Client: The target is ketohydroxyglutarate aldolase from Agromyces, or possibly one domain of it: MSEPDAPGGRRVHVTVTGRGVDDALADLRDAGLEVDEALRGLGIVTGRAAPDAVERMRGLPGVTVEPEDQVQLPPPDAPVQ

The starting binder is a nanobody: EVQLVESGGGLVQAGDSLRLSCTASGRIDSGDARAWFRQAPGKEREFVSVIDQARGATDYADSVRGRFSISADSAKNTVYLQMNSLKPEDTAVYYCAVIARRDGLINLLPSRVAHWGQGTQVTVSS

In silico complex, binder last:
């Protein structure tokens, strides 16, 4: 459980609406979000989450989760044109 | 066609200030946000600051909060990043970005940036 960079962990963008950001942060962390930034003025939280954590977060009130779109892009070690 | 041109980078000493500018050469929707990202050697490009004029809001990464300030001059189609109390860890290429508003929301993932500038180098020596 010591935070391995599992293949299923990906960047996520979370929008919080209709509730306090700090309340949502507690729920997001409990669901498994590894928080990178909390932008309280915009209601945005960014971080990383495994697929099961994403599913748990989607069940939270006032939370919209957008995982980074992985449209079969080239490997990270190659420049994208 | 929108092109973003950053300027104002350079070599400074720790504790110095710099002001970056980013001018757009085309029309940017008034609903789009403008942002700064940075990328240090060997690291991923990371969020620095955003100005969302549609919501009247600005925000910052925790690592720069209180030291950096973002502003905009809409008449000049330009955003600025005032960087005070610079540290060696602020060394990076700084990129300005246009963040498209989709379904009333902005998304700050680098993969969702609508337009990137070419970048301007900031180097802070100790």
């Amino acid at each position: 459980m010591s935070e391995p960079d599992a293949p299923g962990g990906r960047r996520v963008h979370v929008t919080v609406t209709g509730r306090g950001v700090d309340d949502a942060l507690a729920d997001l962390r409990d669901a498994g979000l590894e928080v990178d930034e909390a932008l309280r003025g915009l209601g945005i939280v960014t971080g990383r989450a495994a697929p099961d954590a994403v599913e748990r977060m989607r069940g939270l009130p006032g939370v919209t989760v957008e995982p980074e779109d992985q449209v079969q892009l080239p490997p990270p070690d190659a420049p994208v044109q | 066609e929108v092109q973003l041109v950053e300027s104002g980078g350079g070599l400074v000493q720790a504790g110095d200030s710099l002001r970056l500018s980013c001018t757009a050469s085309g029309r940017i929707d008034s609903g789009d946000a403008r942002a700064w990202f940075r990328q240090a050697p060997g690291k991923e490009r990371e969020f620095v600051s955003v100005i969302d004029q549609a919501r009247g809001a600005t925000d910052y990464a925790d690592s720069v909060r209180g030291r950096f300030s973002i502003s905009a001059d809409s008449a000049k189609n330009t955003v600025y990043l005032q960087m005070n109390s610079l540290k060696p860890e602020d060394t990076a290429v700084y990129y300005c970005a246009v963040i498209a508003r989709r379904d009333g929301l902005i998304n700050l993932l680098p993969s969702r940036v609508a337009h990137w500038g070419q970048g301007t180098q900031v180097t802070v020596s100790s």

Where does it sit?

Consultant: On a surface of strands and adjoining loops, where the target's hydrophobic Leu39, Leu42 and Ile44 lie alongside the more polar Arg11, His13 and Glu66. Numbering is sequential along each chain, with no antibody scheme. All structures and outcomes here are computed predictions, plausible but not confirmed by measurement.

Client: Binder Ile106, in CDR3, rests against target Ile44 and makes a backbone hydrogen bond to His13. What does I106G do?

Consultant: The mutant ranks far lower than the starting design, and it cannot be placed reliably on the target. Glycine probably both removes hydrophobic contact and loosens the loop.

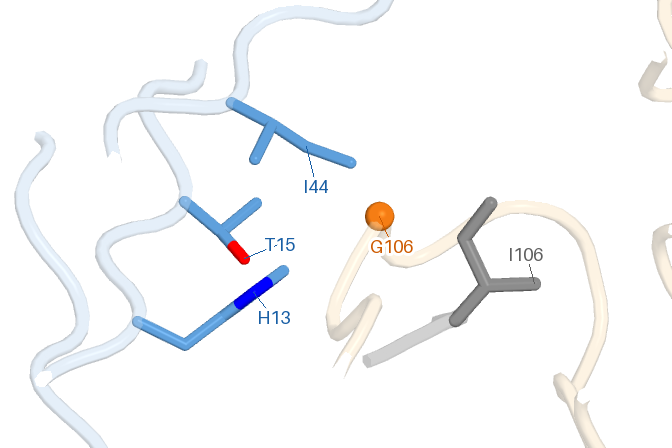
I106G laid onto the earlier pose, with the old side chain gray, the new residue orange, and target His13, Thr15 and Ile44 blue. The close-ups each come from a single predicted structure, whose polar contacts are dashed; the text goes by what most predictions agree on, which may be fewer bonds.

Client: Binder Asp29, in CDR1, has no consistent contact with the target. What about D29S?

Consultant: Predicted binding is essentially unchanged. Serine finds no steady partner either, and the starting design remains the current lead.

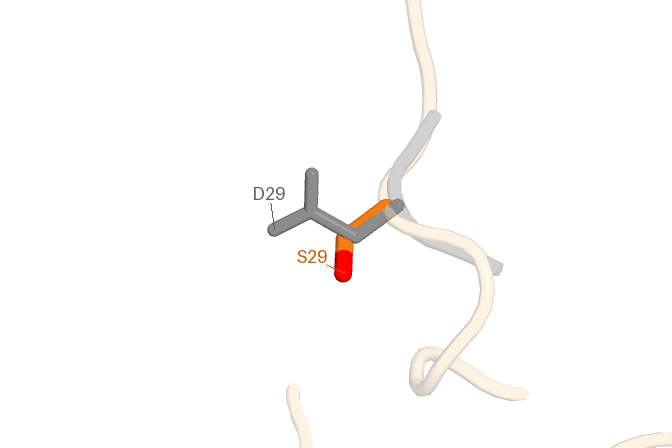
D29S, with the old binder laid onto the new pose and no target residue near enough to draw.

Client: In CDR3, Leu109 lies against target Arg11, His13 and Glu68. How does L109A fare?

Consultant: It ranks about level and is not kept. The pose shifts, and alanine touches only Glu68. The binder also loses Glu44's salt bridge to target Arg48, plus Ile106's hydrogen bond and Leu108's packing with target His13. The contacts don't explain why this costs so little.

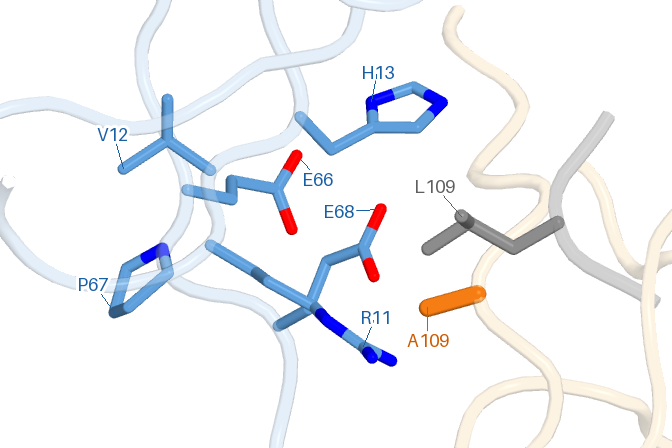
L109A with target Arg11, His13 and Glu68 among the surrounding residues.

Client: And L109F, replacing that same leucine?

Consultant: Predicted binding is greatly improved, and this mutant becomes the current lead. Phenylalanine keeps leucine's partners and adds target Val12 and Thr46, while binder Leu105 reaches target Thr64. The contacts lost elsewhere with alanine are lost here too, so the gain likely comes from the broad ring covering the strands more fully.

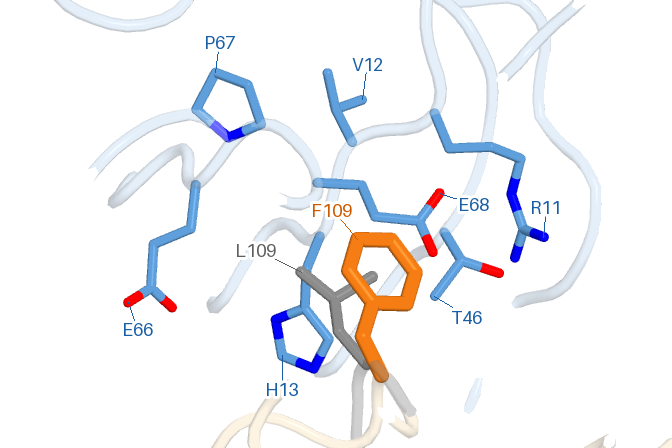
L109F with target Arg11, Val12, His13, Thr46 and Glu68.

Client: Binder Val50, in CDR2, touches target Leu42. What happens with V50L?

Consultant: It ranks lower than the current lead. Leucine still touches Leu42, and binder Leu108 regains its packing against target His13, so the contacts offer no clear cause.

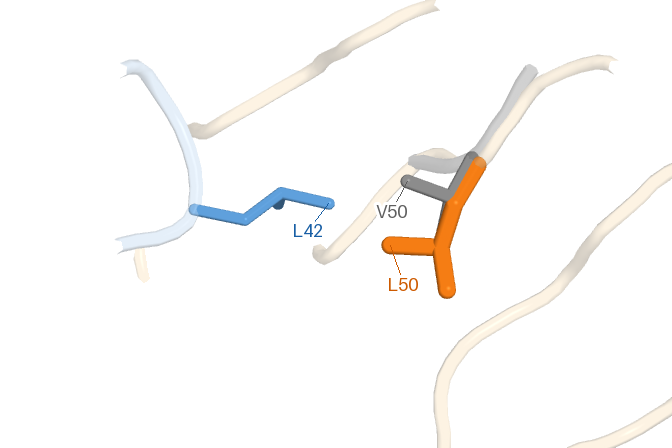
V50L beside target Leu42.

Client: CDR3's Leu108 sits against target Ile44, and its backbone hydrogen-bonds to His13. How about L108F?

Consultant: Predicted binding is sharply reduced. The ring touches target Leu39, Leu42 and Ile44, but the backbone bond disappears and binder Ile106 comes away from Ile44. The extra bulk may push the loop out of position.

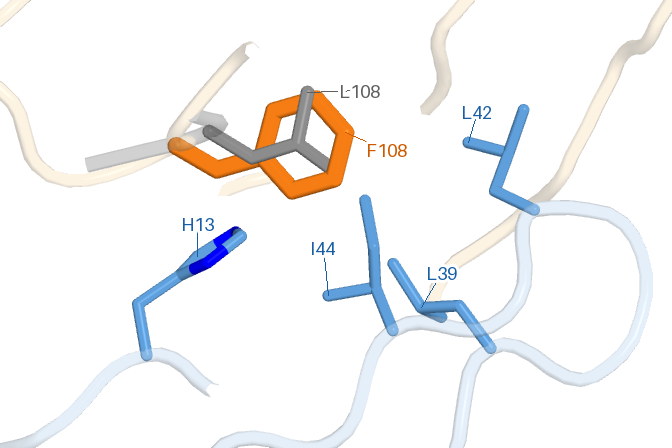
L108F with target His13, Leu39, Leu42 and Ile44.

Client: With Phe109 in place, binder Asp29 still has no steady partner. What does D29S do here?

Consultant: The mutant ranks higher and becomes the current lead, carrying both mutations. Ser29 only grazes target Ala78, but CDR3 gains contacts along the target's proline-rich tail. Binder Ala100 meets Pro76, Arg101 forms a backbone-to-backbone hydrogen bond with Asp77, and Arg102 bonds to the backbone of Pro74. Removing a negative charge near target Asp77 may let the tail settle. Since the same mutation is neutral in the starting design, its benefit seems to depend on Phe109.

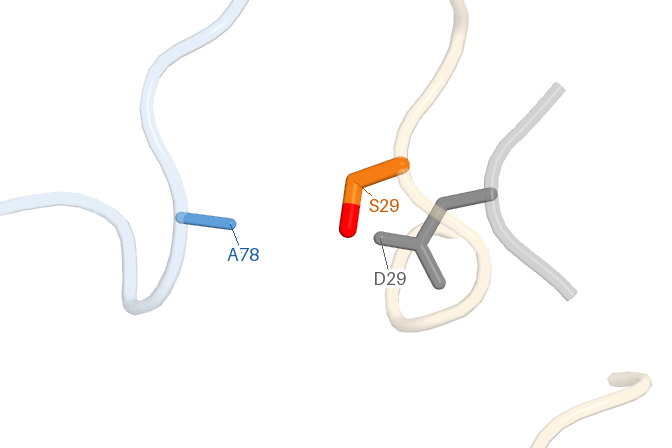
D29S beside target Ala78.

Client: Leu105, in CDR3, contacts target Thr15 and Thr64. What follows from L105A?

Consultant: A large reduction in predicted binding. Alanine makes no lasting contact. Binder Phe109 also loses target Thr46, and binder Asp52 replaces Arg55 in packing against target Leu42. Leucine's length is probably needed to reach the threonines and brace the loop.

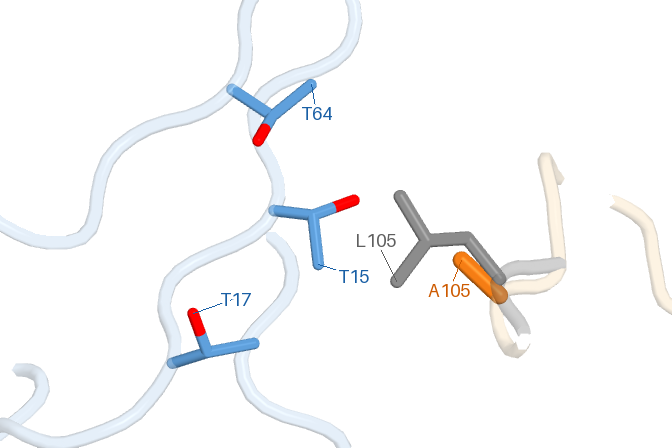
L105A with target Thr15, Thr17 and Thr64.

Client: CDR3's Arg102 runs along target Leu73 through Pro76, hydrogen-bonding to the Pro74 backbone. What about R102K?

Consultant: That mutant ranks lower. Lysine has no stable contact, and binder Ala100, Arg101 and Asp103 each lose a contact with the tail. The charge is the same, so arginine's flat, hydrogen-bonding guanidinium group is likely what matters.

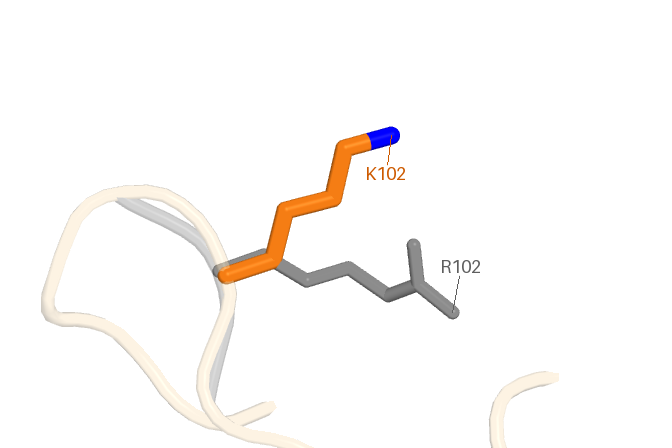
R102K, with the old binder laid onto the new pose and no target residue near enough to draw.

Client: Asn107, also in CDR3, leans on target His13 and hydrogen-bonds to Glu66. How does N107S compare?

Consultant: Predicted binding is reduced. Serine keeps the Glu66 bond but loses His13, and binder Phe109 leaves target Thr46. Gains elsewhere, including a salt bridge from binder Glu44 to target Arg11, don't compensate. Serine may be too short to serve both partners.

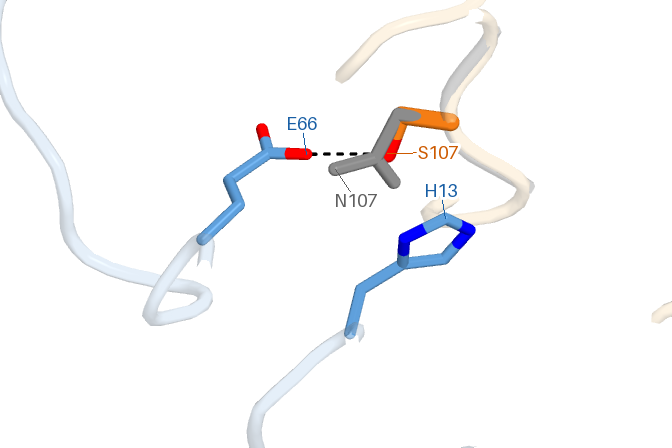
N107S with target His13 and Glu66.

Client: Back at binder Leu108, with its target partners Ile44 and His13, what does L108W give?

Consultant: It ranks much lower. Tryptophan touches target His13, Leu39, Leu42 and Ile44, yet the backbone bond is gone, as are the tail contacts of binder Ala100 and Arg101. Both aromatic replacements suggest that touching more residues cannot make up for a displaced backbone.

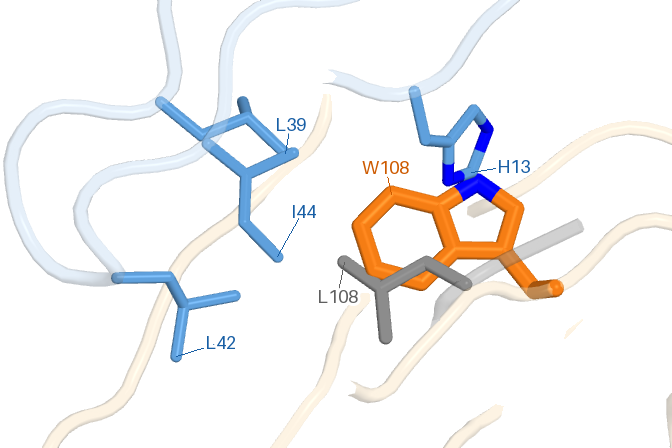
L108W with target His13, Leu39, Leu42 and Ile44.

Client: Binder Ser29 just brushes target Ala78. And S29R?

Consultant: Predicted binding is about unchanged, so serine stays. Arginine reaches target Pro76 without evident benefit, which suggests that losing aspartate matters more than the choice between these replacements.

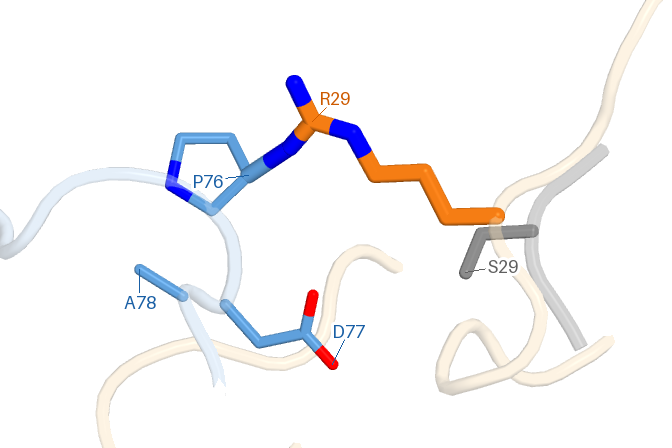
S29R with target Pro76, Asp77 and Ala78.

Client: The backbone of CDR3's Gly104 hydrogen-bonds to target Asp77. What is the effect of G104D?

Consultant: The mutant ranks lower. Aspartate holds no steady contact, binder Ala100 loses target Pro76, and binder Arg55 loses target Leu42. Repulsion from Asp77 is a plausible cause, as is the loss of a backbone shape that glycine adopts easily.

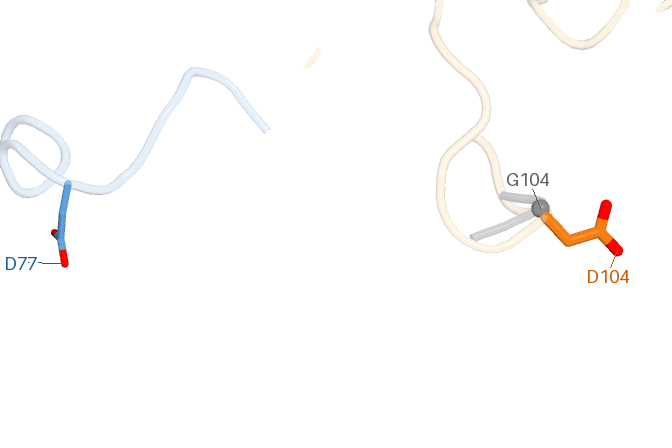
G104D beside target Asp77.

Client: What if binder Asn107, which contacts target His13 and Glu66, takes the mutation N107H?

Consultant: Predicted binding is greatly reduced. Histidine keeps both the His13 contact and the Glu66 hydrogen bond, and also presses against Glu66. The contacts don't account for the drop, though the larger ring may fit awkwardly.

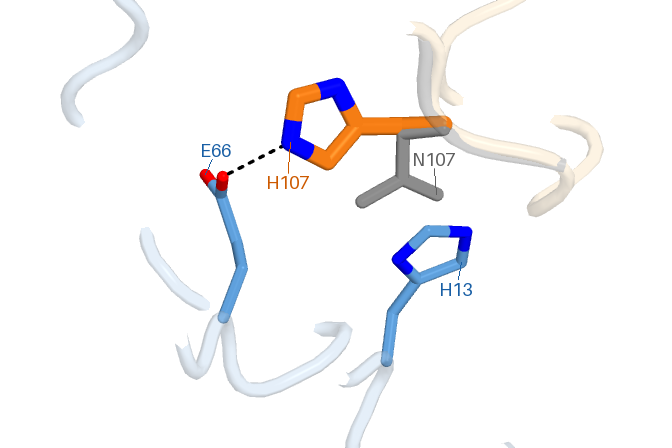
N107H with target His13 and Glu66.

Client: And N107L, at the same asparagine?

Consultant: It too ranks far lower. Leucine touches both target residues but cannot hydrogen-bond to Glu66. Binder Ala100, Arg101 and Arg102 lose tail contacts, although binder Glu44 gains a salt bridge to target Arg11. Together, the replacements suggest that this position needs both asparagine's size and its polarity.

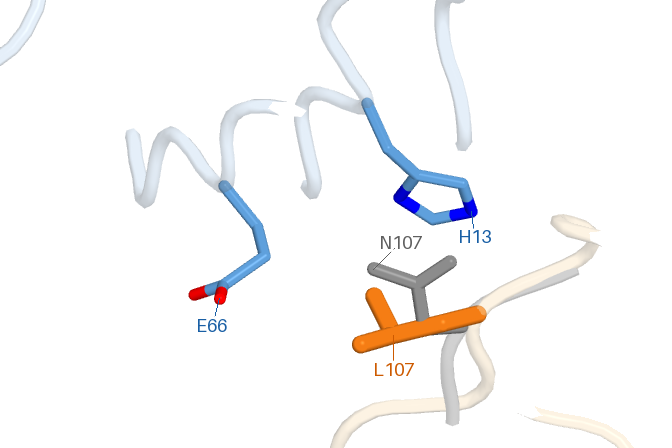
N107L with target His13 and Glu66.

Client: Ala57, in CDR2, lightly touches target Gly41 and Leu42. How does A57P do?

Consultant: Predicted binding is reduced. Proline rests against target Leu42, but binder Arg55 loses both its packing and its hydrogen bond there. Proline's constrained backbone probably reshapes CDR2.

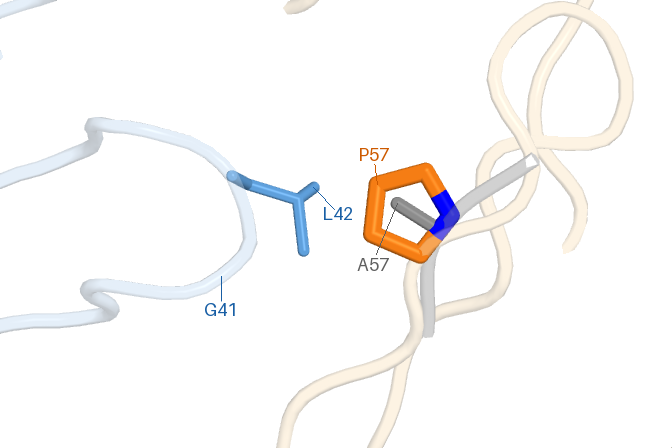
A57P with target Gly41 and Leu42.

Client: Which design is best overall?

Consultant: The one carrying L109F and D29S, which ranks far higher than the start and has a confidently predicted interface: EVQLVESGGGLVQAGDSLRLSCTASGRISSGDARAWFRQAPGKEREFVSVIDQARGATDYADSVRGRFSISADSAKNTVYLQMNSLKPEDTAVYYCAVIARRDGLINLFPSRVAHWGQGTQVTVSS

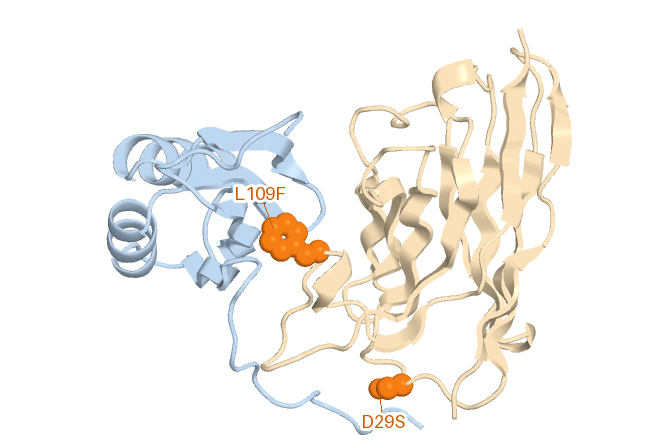
The final complex, with the target pale blue, the binder pale orange, and the side chains from D29S and L109F as orange spheres.

Client: So what does this target want from a binder?

Consultant: The predictions favor an interface carried mainly by CDR3. On the target's strands, they favor an aromatic ring at binder position 109 and aliphatic side chains nearby: Leu105 against the threonines, and Ile106 and Leu108 against target Ile44. Binder Asn107 supplies a compact amide between target His13 and Glu66. Along the tail, they favor arginine at binder position 102, glycine at 104 and, once Phe109 is present, serine or arginine over aspartate at 29.

They disfavor trimming binder positions 105 or 106, placing aromatic rings at 108, and putting extra negative charge near target Asp77. In CDR2, which covers target Leu42, they favor keeping Val50 and Ala57 over a larger leucine or a rigid proline.